Changing a nanobody against a DUF2867 domain-containing protein

The surface this nanobody covers on its target, a DUF2867 domain-containing protein, is a patch of largely hydrophobic strands, bordered by the amino-terminal loop and a helix bearing histidine and arginine. All structures and binding effects here are predictions, and none has been measured.

Target: MTAPTFRSLAFADAGRFDYGDVILASKPPGTTDDPRVWAETLFSPASAPLWVKAAMGVRMALAPLIGLESAPAGVFDVRRVEGDEALIEYVDAHLTFRCAVGVDAAAAVVRVTTVVTFNDWRGRVYFTPVSLAHPLVVNAMLHRARRILASRR

Starting nanobody: DVQLVESGGGLVQAGGSLGLSCAASGTLSRTNVMGWYRQAPGKQREMVATSDSGGSIDYADSAKGRFTISRDNAKNTVYLQMNSLKPEDTAVYYCNYVRVGRSLTFDSYWGQGTQVTVSS

A model of the two together, with the target as the first chain:
């Protein structure tokens, strides 16, 4: 029999979302079980390949041209830890972005659940092209985080 | 639901080799992790090798250099080639499948296990 199905913190109270995905990776033996450490490593500059860093830089330079505000400092800080998940959350007038990083030590799996709700048309226009790259970006960052944390054990 | 069928276990002399397979069927997902775990009598179940759908492979220190995990995505089957077997490798070997469900839920499935016995 398997572990019970659970609903990620990324869903919050809402049953509705406009975009959602889950990225899984194997958890290397001996790495931390702390979801905060996994989330902080995942979203650290060390986990971003050069092409991800370049894409983020281009996005930041172009955002003002389409009338969007720059993301605030600490946008990827862990906001809450509950159970085996650490939640990153960003809410503005255009979209609500939630990302929960979970660690299942028994099944040796790390999961990243992303749930996005568009609050207006600007959020939809902004995130629709991002959604094409998001699984690839998260997968790349997660696998680099695996290597970083495996080296610290 | 996911069903897992392990096969390939048995009795082998120390220094010998054995190949395990685990076929997965049912409601599978493209994003998944498959792996092999083992449990010797009186010990906790431990990870041996895992393979995720993104191409990452991990081995326990006890398996490195001797065991090789591989997968055939067309058959939804994972394999564990075990070489240079030692009596310490004697255990029940379990297959594990972790999938993403329809509502973006996370499910973990285990096989019945297959006995591997390595004699001196």

Residues are numbered sequentially along each chain, not by an antibody scheme. Each round changes the template, meaning the best nanobody so far, and is compared with it.

Round 1. Q: True or false: asparagine in place of Asp58, in CDR2, would cost the binder some binding. A: True, a large loss is predicted. Asp58 hydrogen-bonds to target Ser26, lies against Pro28 and Pro29, and forms a salt bridge with Arg146. The variant cannot be placed reliably. Exchanging a carboxylate for an amide may upset this polar network, though that does not show the charge is essential.

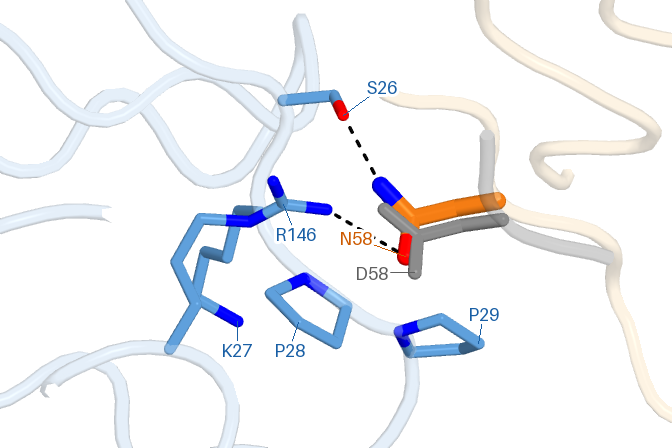
Asparagine in place of Asp58 near target Ser26 and Arg146, with the old side chain gray, the new one orange and target residues blue. Here and below, any dashes link polar atoms that lie close in one sampled model; a bond that most other predictions lack is treated as absent in the text.

Round 2. Q: What is your best estimate: does aspartate in place of Ser103, in CDR3, strengthen, weaken or preserve binding? A: Preserves it, by this estimate. Serine only grazes target Phe11, and aspartate only grazes target Arg7, so little seems to be at stake. The template stays.

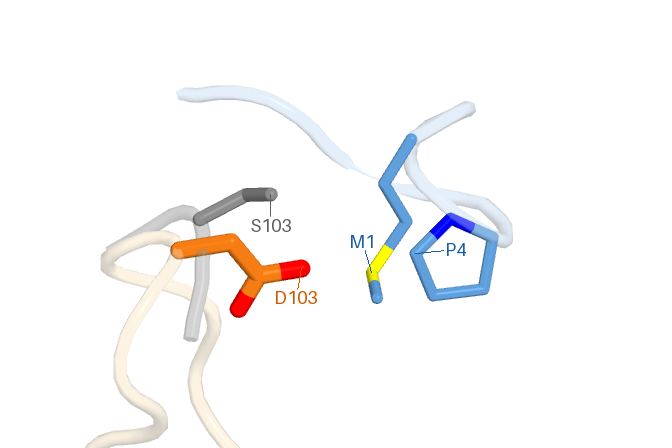
Aspartate in place of Ser103, with target Met1 and Pro4.

Round 3. Q: Might the variant with aspartate in place of Ser108, in CDR3, bind more poorly? A: Yes, much poorer binding is expected. Ser108 lightly touches target Thr2, Ala3 and Ala107, and the variant finds no convincing pose. These small neutral neighbors may leave a carboxylate without a compensating partner.

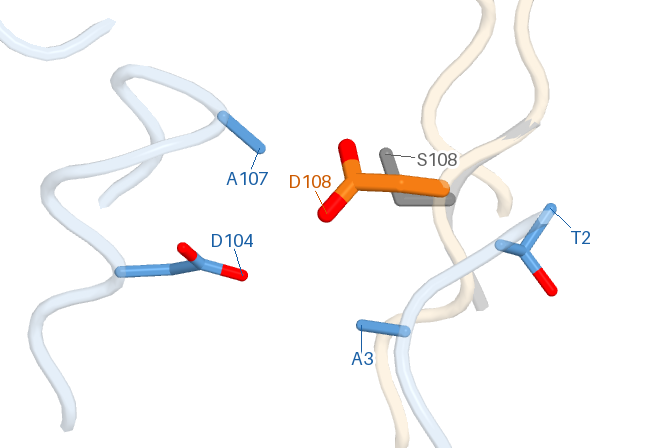
Aspartate in place of Ser108, laid onto the template's pose, with target Thr2, Ala3, Asp104 and Ala107.

Round 4. Q: Could isoleucine in place of Asp58 weaken the interaction? A: Yes, it likely weakens it. The variant's position is uncertain, but a hydrocarbon side chain cannot reproduce aspartate's polar bonds to target Ser26 and Arg146. Any packing against the nearby prolines apparently fails to compensate.

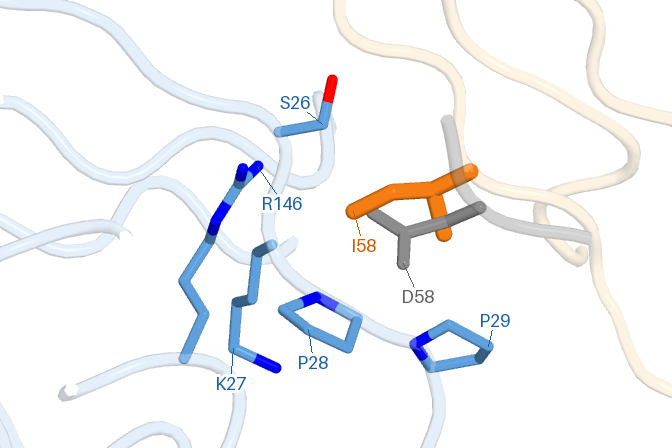
Isoleucine in place of Asp58, with target Ser26, Pro28, Pro29 and Arg146.

Round 5. Q: If leucine in place of Val100, in CDR3, were the only difference from the template, would binding remain the same? A: No, it is predicted to decrease. Valine rests on target Val22 and Leu24, while the leucine variant has no dependable pose. Both are hydrophobic, so leucine's length or different branching may be the problem.

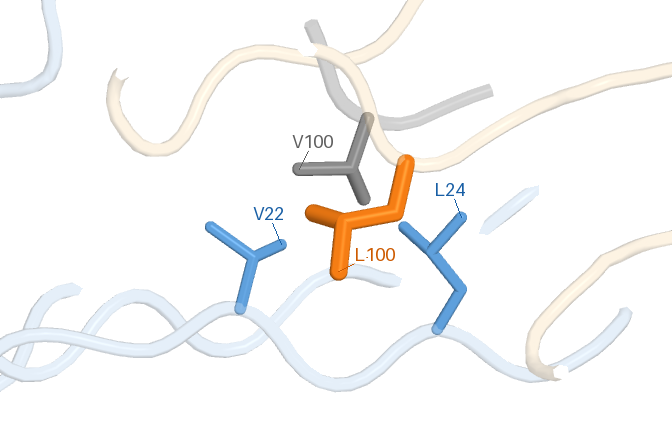
Leucine in place of Val100, with target Val22 and Leu24.

Round 6. Q: True or false: tryptophan in place of Ser103 would cost some binding. A: True, the model predicts a loss. Serine's faint contact with target Phe11 gives way to an uncertain complex. Since aspartate is tolerated here, the large ring may crowd the interface or disturb CDR3.

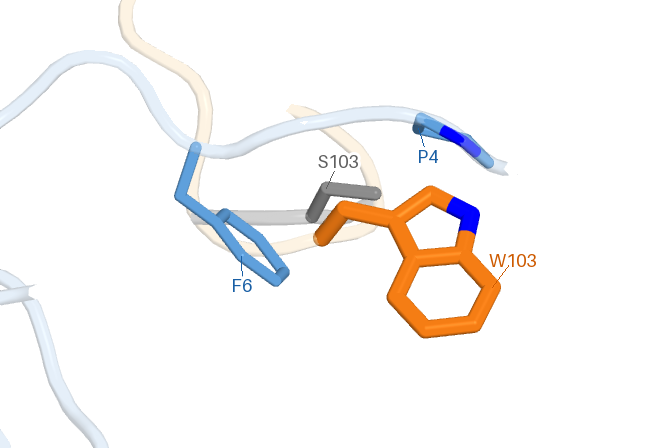
Tryptophan in place of Ser103, with target Pro4 and Phe6.

Round 7. Q: Would you estimate that arginine in place of Gly54, in CDR2, strengthens, weakens or preserves binding? A: Weakens it, by this estimate. Glycine just brushes target His143, and the variant is not confidently placed. A long, charged side chain may fit badly beside the helix, or the loop may need glycine's flexibility.

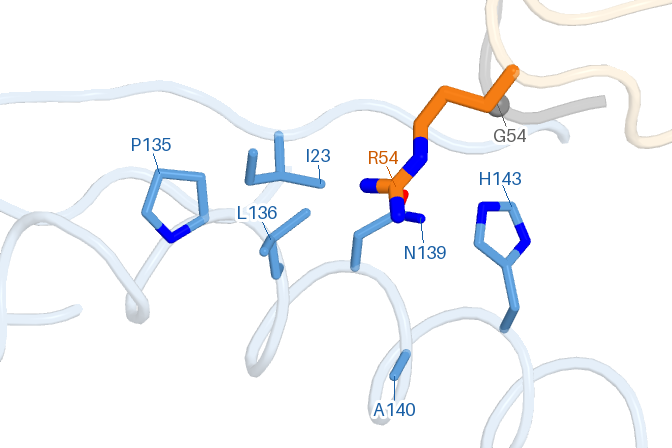
Arginine in place of Gly54, laid onto the template's pose, with target Ile23, Asn139 and His143.

Round 8. Q: Might the variant with isoleucine in place of Asp52, in CDR2, bind more poorly? A: Yes, poorer binding is expected. Asp52 sits against target Ala25 and hydrogen-bonds to the backbone of Ser26. No reliable pose emerges with isoleucine, whose side chain cannot make that bond and might leave a backbone group unsatisfied.

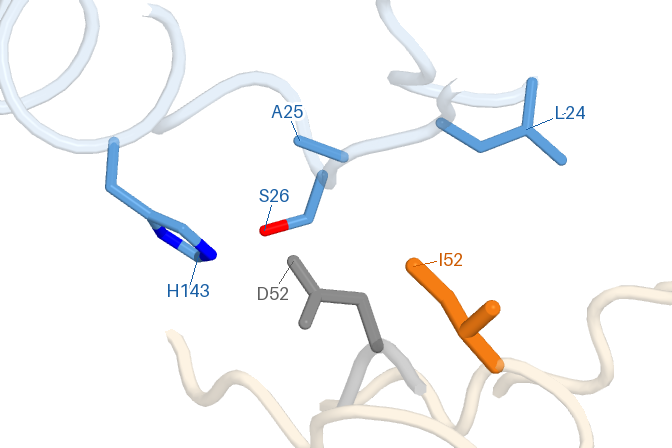
Isoleucine in place of Asp52, with target Ala25, Ser26 and His143.

Round 9. Q: Could glutamate in place of Asn96, at the base of CDR3, weaken the interaction? A: Yes, it is predicted to weaken it greatly. Asn96 scarcely reaches target Ala107, and the variant's pose is unresolved. So slight a contact does not explain the loss; an unpaired charge in a sheltered spot is one possibility.

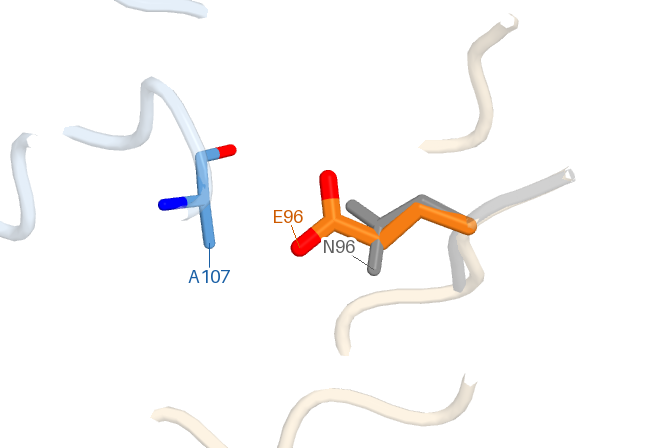
Glutamate in place of Asn96, laid onto the template's pose, with target Ala107.

Round 10. Q: If glutamate in place of Asp107, in CDR3, were the only difference, would binding remain the same? A: No, it is predicted to increase. Aspartate grazes target Thr5, whereas glutamate holds no consistent contact. Elsewhere, binder Thr31 trades packing on target Leu24 for a hydrogen bond to its backbone. The local contacts do not explain the gain. Glu107 joins the template.

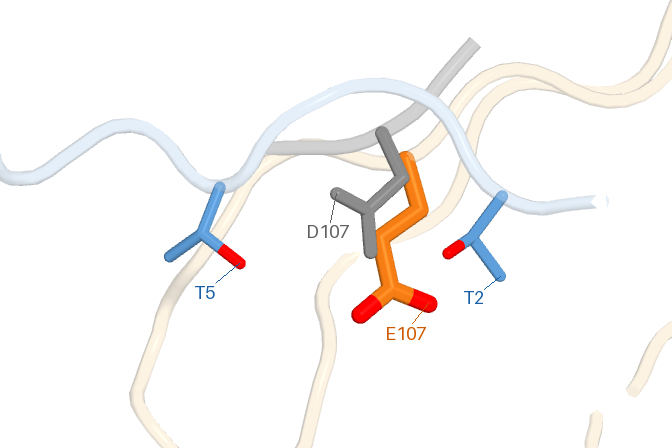
Glutamate in place of Asp107, with target Thr2 and Thr5.

Round 11. Q: True or false: valine in place of Phe106, in CDR3, would cost some binding. A: False; a large gain is predicted. Phenylalanine packs against target Phe6, Leu24 and Arg111. Valine keeps the last two contacts and pairs with Phe6 through a backbone-to-backbone hydrogen bond, while binder Thr105 settles against target Arg7. A smaller side chain that favors extended backbones may let CDR3 lie closer along the target's amino-terminal loop. Val106 is carried forward.

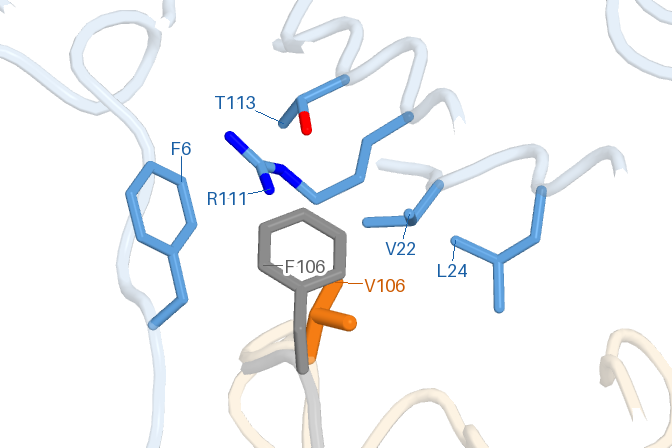
Valine in place of Phe106, with target Phe6, Leu24 and Arg111.

Round 12. Q: By your best estimate, does serine in place of Asp58 strengthen, weaken or preserve binding? A: Preserves it, by this estimate. Serine gives up the salt bridge and proline packing but hydrogen-bonds to target Ser26 and Arg146. Binder Thr50 gains a bond to Ser26, while binder Ser56 shifts from bonding with Arg146 to packing against it. Charge thus appears dispensable in this template. Asparagine's earlier loss may reflect its geometry or the older template. Asp58 stays.

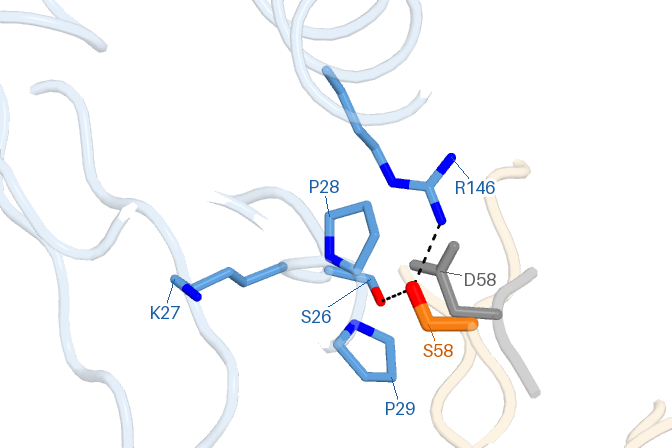
Serine in place of Asp58, with target Ser26, Pro28, Pro29 and Arg146.

Round 13. Q: Might the variant with tyrosine in place of Leu104 and aspartate in place of Glu107, both in CDR3, bind more poorly? A: No; predicted binding is similar. Like leucine, tyrosine nestles among target Phe11, Phe17, Gly20, Asp21 and Val22. Glu107, which in this template lies against target Thr5, gives way to an aspartate that hydrogen-bonds to it, and binder Thr105 loses its packing on target Arg7. The pocket seems to accept a ring, but the two changes could offset each other. Neither is kept.

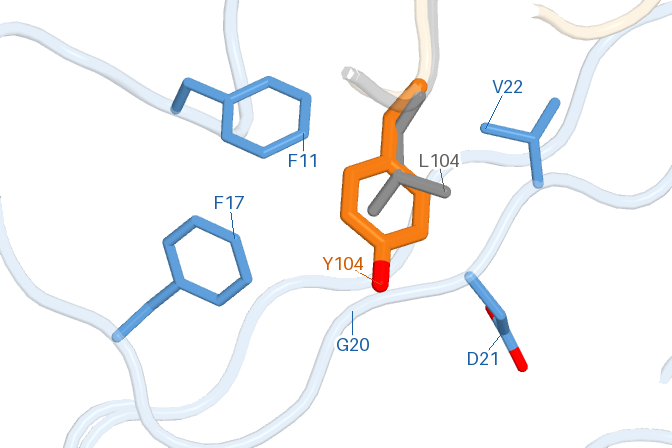
Tyrosine in place of Leu104, with target Phe11, Phe17, Gly20, Asp21 and Val22.

Round 14. Q: Could phenylalanine in place of Tyr109, in CDR3, weaken the interaction? A: Unlikely; it is expected to stay similar. Tyrosine leans on target Thr2, whereas phenylalanine only skims Ala3, and binder Thr31 regains its packing on target Leu24. The hydroxyl appears to contribute little. The template keeps tyrosine.

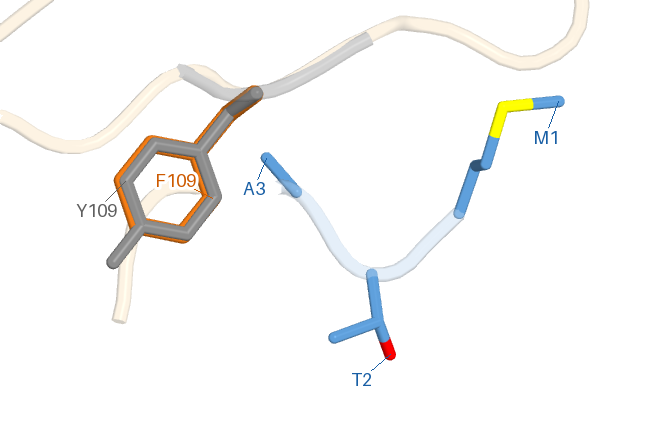
Phenylalanine in place of Tyr109, with target Met1, Thr2 and Ala3.

Round 15. Q: If tyrosine in place of Asp52 were the only difference, would binding remain the same? A: No, it is predicted to fall sharply. Aspartate fits against target Ala25 and bonds to the Ser26 backbone, while the variant has no trustworthy pose. Together with the isoleucine result, this suggests a site suited to a compact polar side chain.

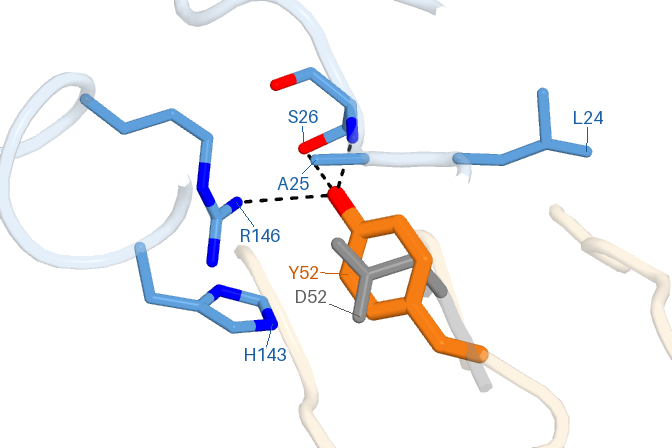
Tyrosine in place of Asp52, with target Ala25, Ser26, His143 and Arg146.

Round 16. Q: True or false: aspartate in place of Val98 together with threonine in place of Val100, both in CDR3, would cost some binding. A: True, the predicted loss is large. Val98 covers target Val109, and Val100 covers target Val22 and Leu24. The variant cannot be positioned with confidence. Burying polar groups against these hydrophobic strands is probably costly, but the loss cannot be assigned to either change alone.

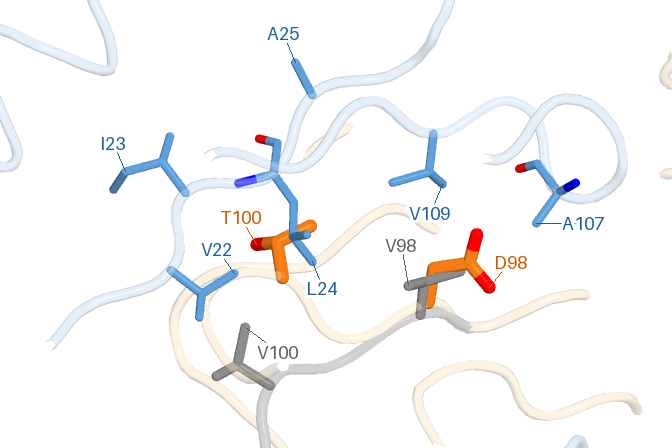
Aspartate in place of Val98 and threonine in place of Val100, laid onto the template's pose, with target Val22, Leu24 and Val109.

Round 17. Q: Would you estimate that asparagine in place of Ser56, in CDR2, strengthens, weakens or preserves binding? A: Preserves it, by this estimate. Both residues hydrogen-bond to target His143 and Arg146, so the amide seems to stand in for the hydroxyl. Asparagine also packs against Arg146, without evident benefit. The template is unchanged.

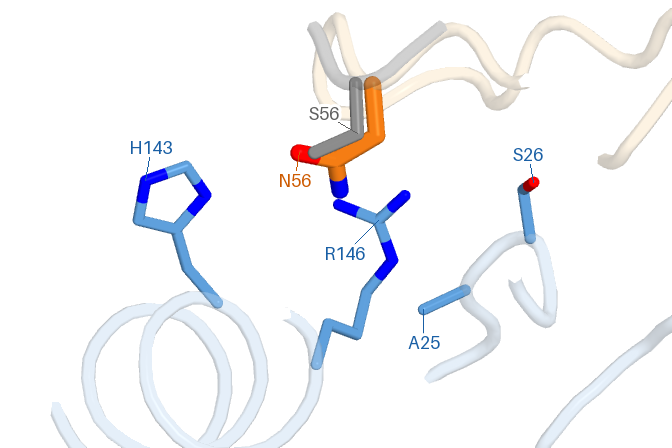
Asparagine in place of Ser56, with target His143 and Arg146.

Round 18. Q: Might the variant with isoleucine in place of Thr31, in CDR1, and glycine in place of Ser56 bind more poorly? A: No; it is expected to bind better. Threonine only brushes target Val22, Ile23 and Leu24, whereas isoleucine packs against the latter two. Glycine gives up serine's hydrogen bonds to target His143 and Arg146, but binder Asp52 gains one to His143, and binder Thr50 one to target Ser26. Better hydrophobic cover, a resettled CDR2 or both may account for the gain. Both changes enter the template.

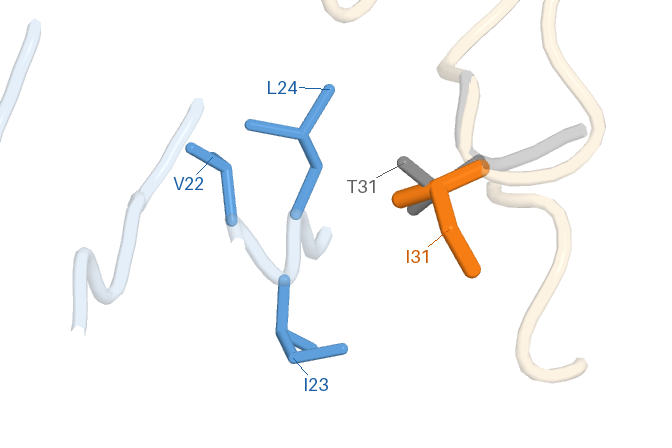
Isoleucine in place of Thr31, with target Val22, Ile23 and Leu24.

The best design overall carries Ile31, Gly56, Val106 and Glu107. It is predicted to bind far better than the starting nanobody, and its interface is modelled with confidence.

Final nanobody: DVQLVESGGGLVQAGGSLGLSCAASGTLSRINVMGWYRQAPGKQREMVATSDSGGGIDYADSAKGRFTISRDNAKNTVYLQMNSLKPEDTAVYYCNYVRVGRSLTVESYWGQGTQVTVSS

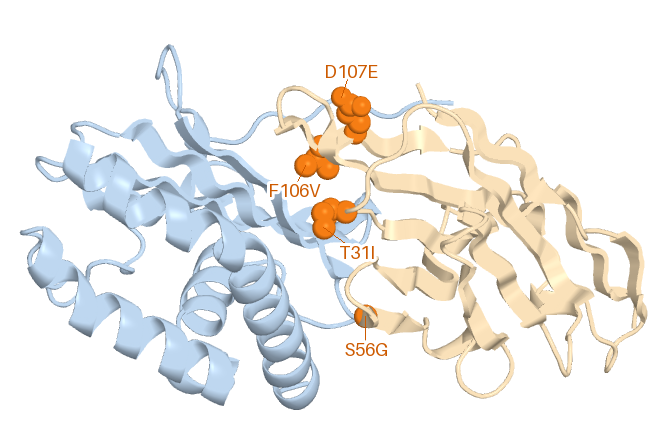
The final complex, with the target pale blue, the binder pale orange and side chains that differ from the start as orange spheres.

On the target's strands, the predictions favor fitted hydrophobic side chains: binder Ile31 on target Ile23 and Leu24, binder Val98 on target Val109, and binder Val100 on target Val22 and Leu24. Binder Leu104 fills the pocket by target Phe11 and Phe17, where tyrosine also seems to fit. Along the amino-terminal loop they favor a compact valine at binder position 106, with binder Val106 and Ser108 pairing backbone to backbone with target Phe6 and Ala3. Glutamate is favored at binder position 107, for unclear reasons.

Around target Ser26, His143 and Arg146, the predictions favor small polar partners: aspartate at binder position 52, and aspartate or serine at 58. The hydrogen bonds from position 56 can be given up, at least alongside Ile31.

In the binder, they argue against bulky replacements at 52, 54 and 103, asparagine or isoleucine at 58, leucine at 100, acidic residues at 96 and 108, and making 98 and 100 polar together.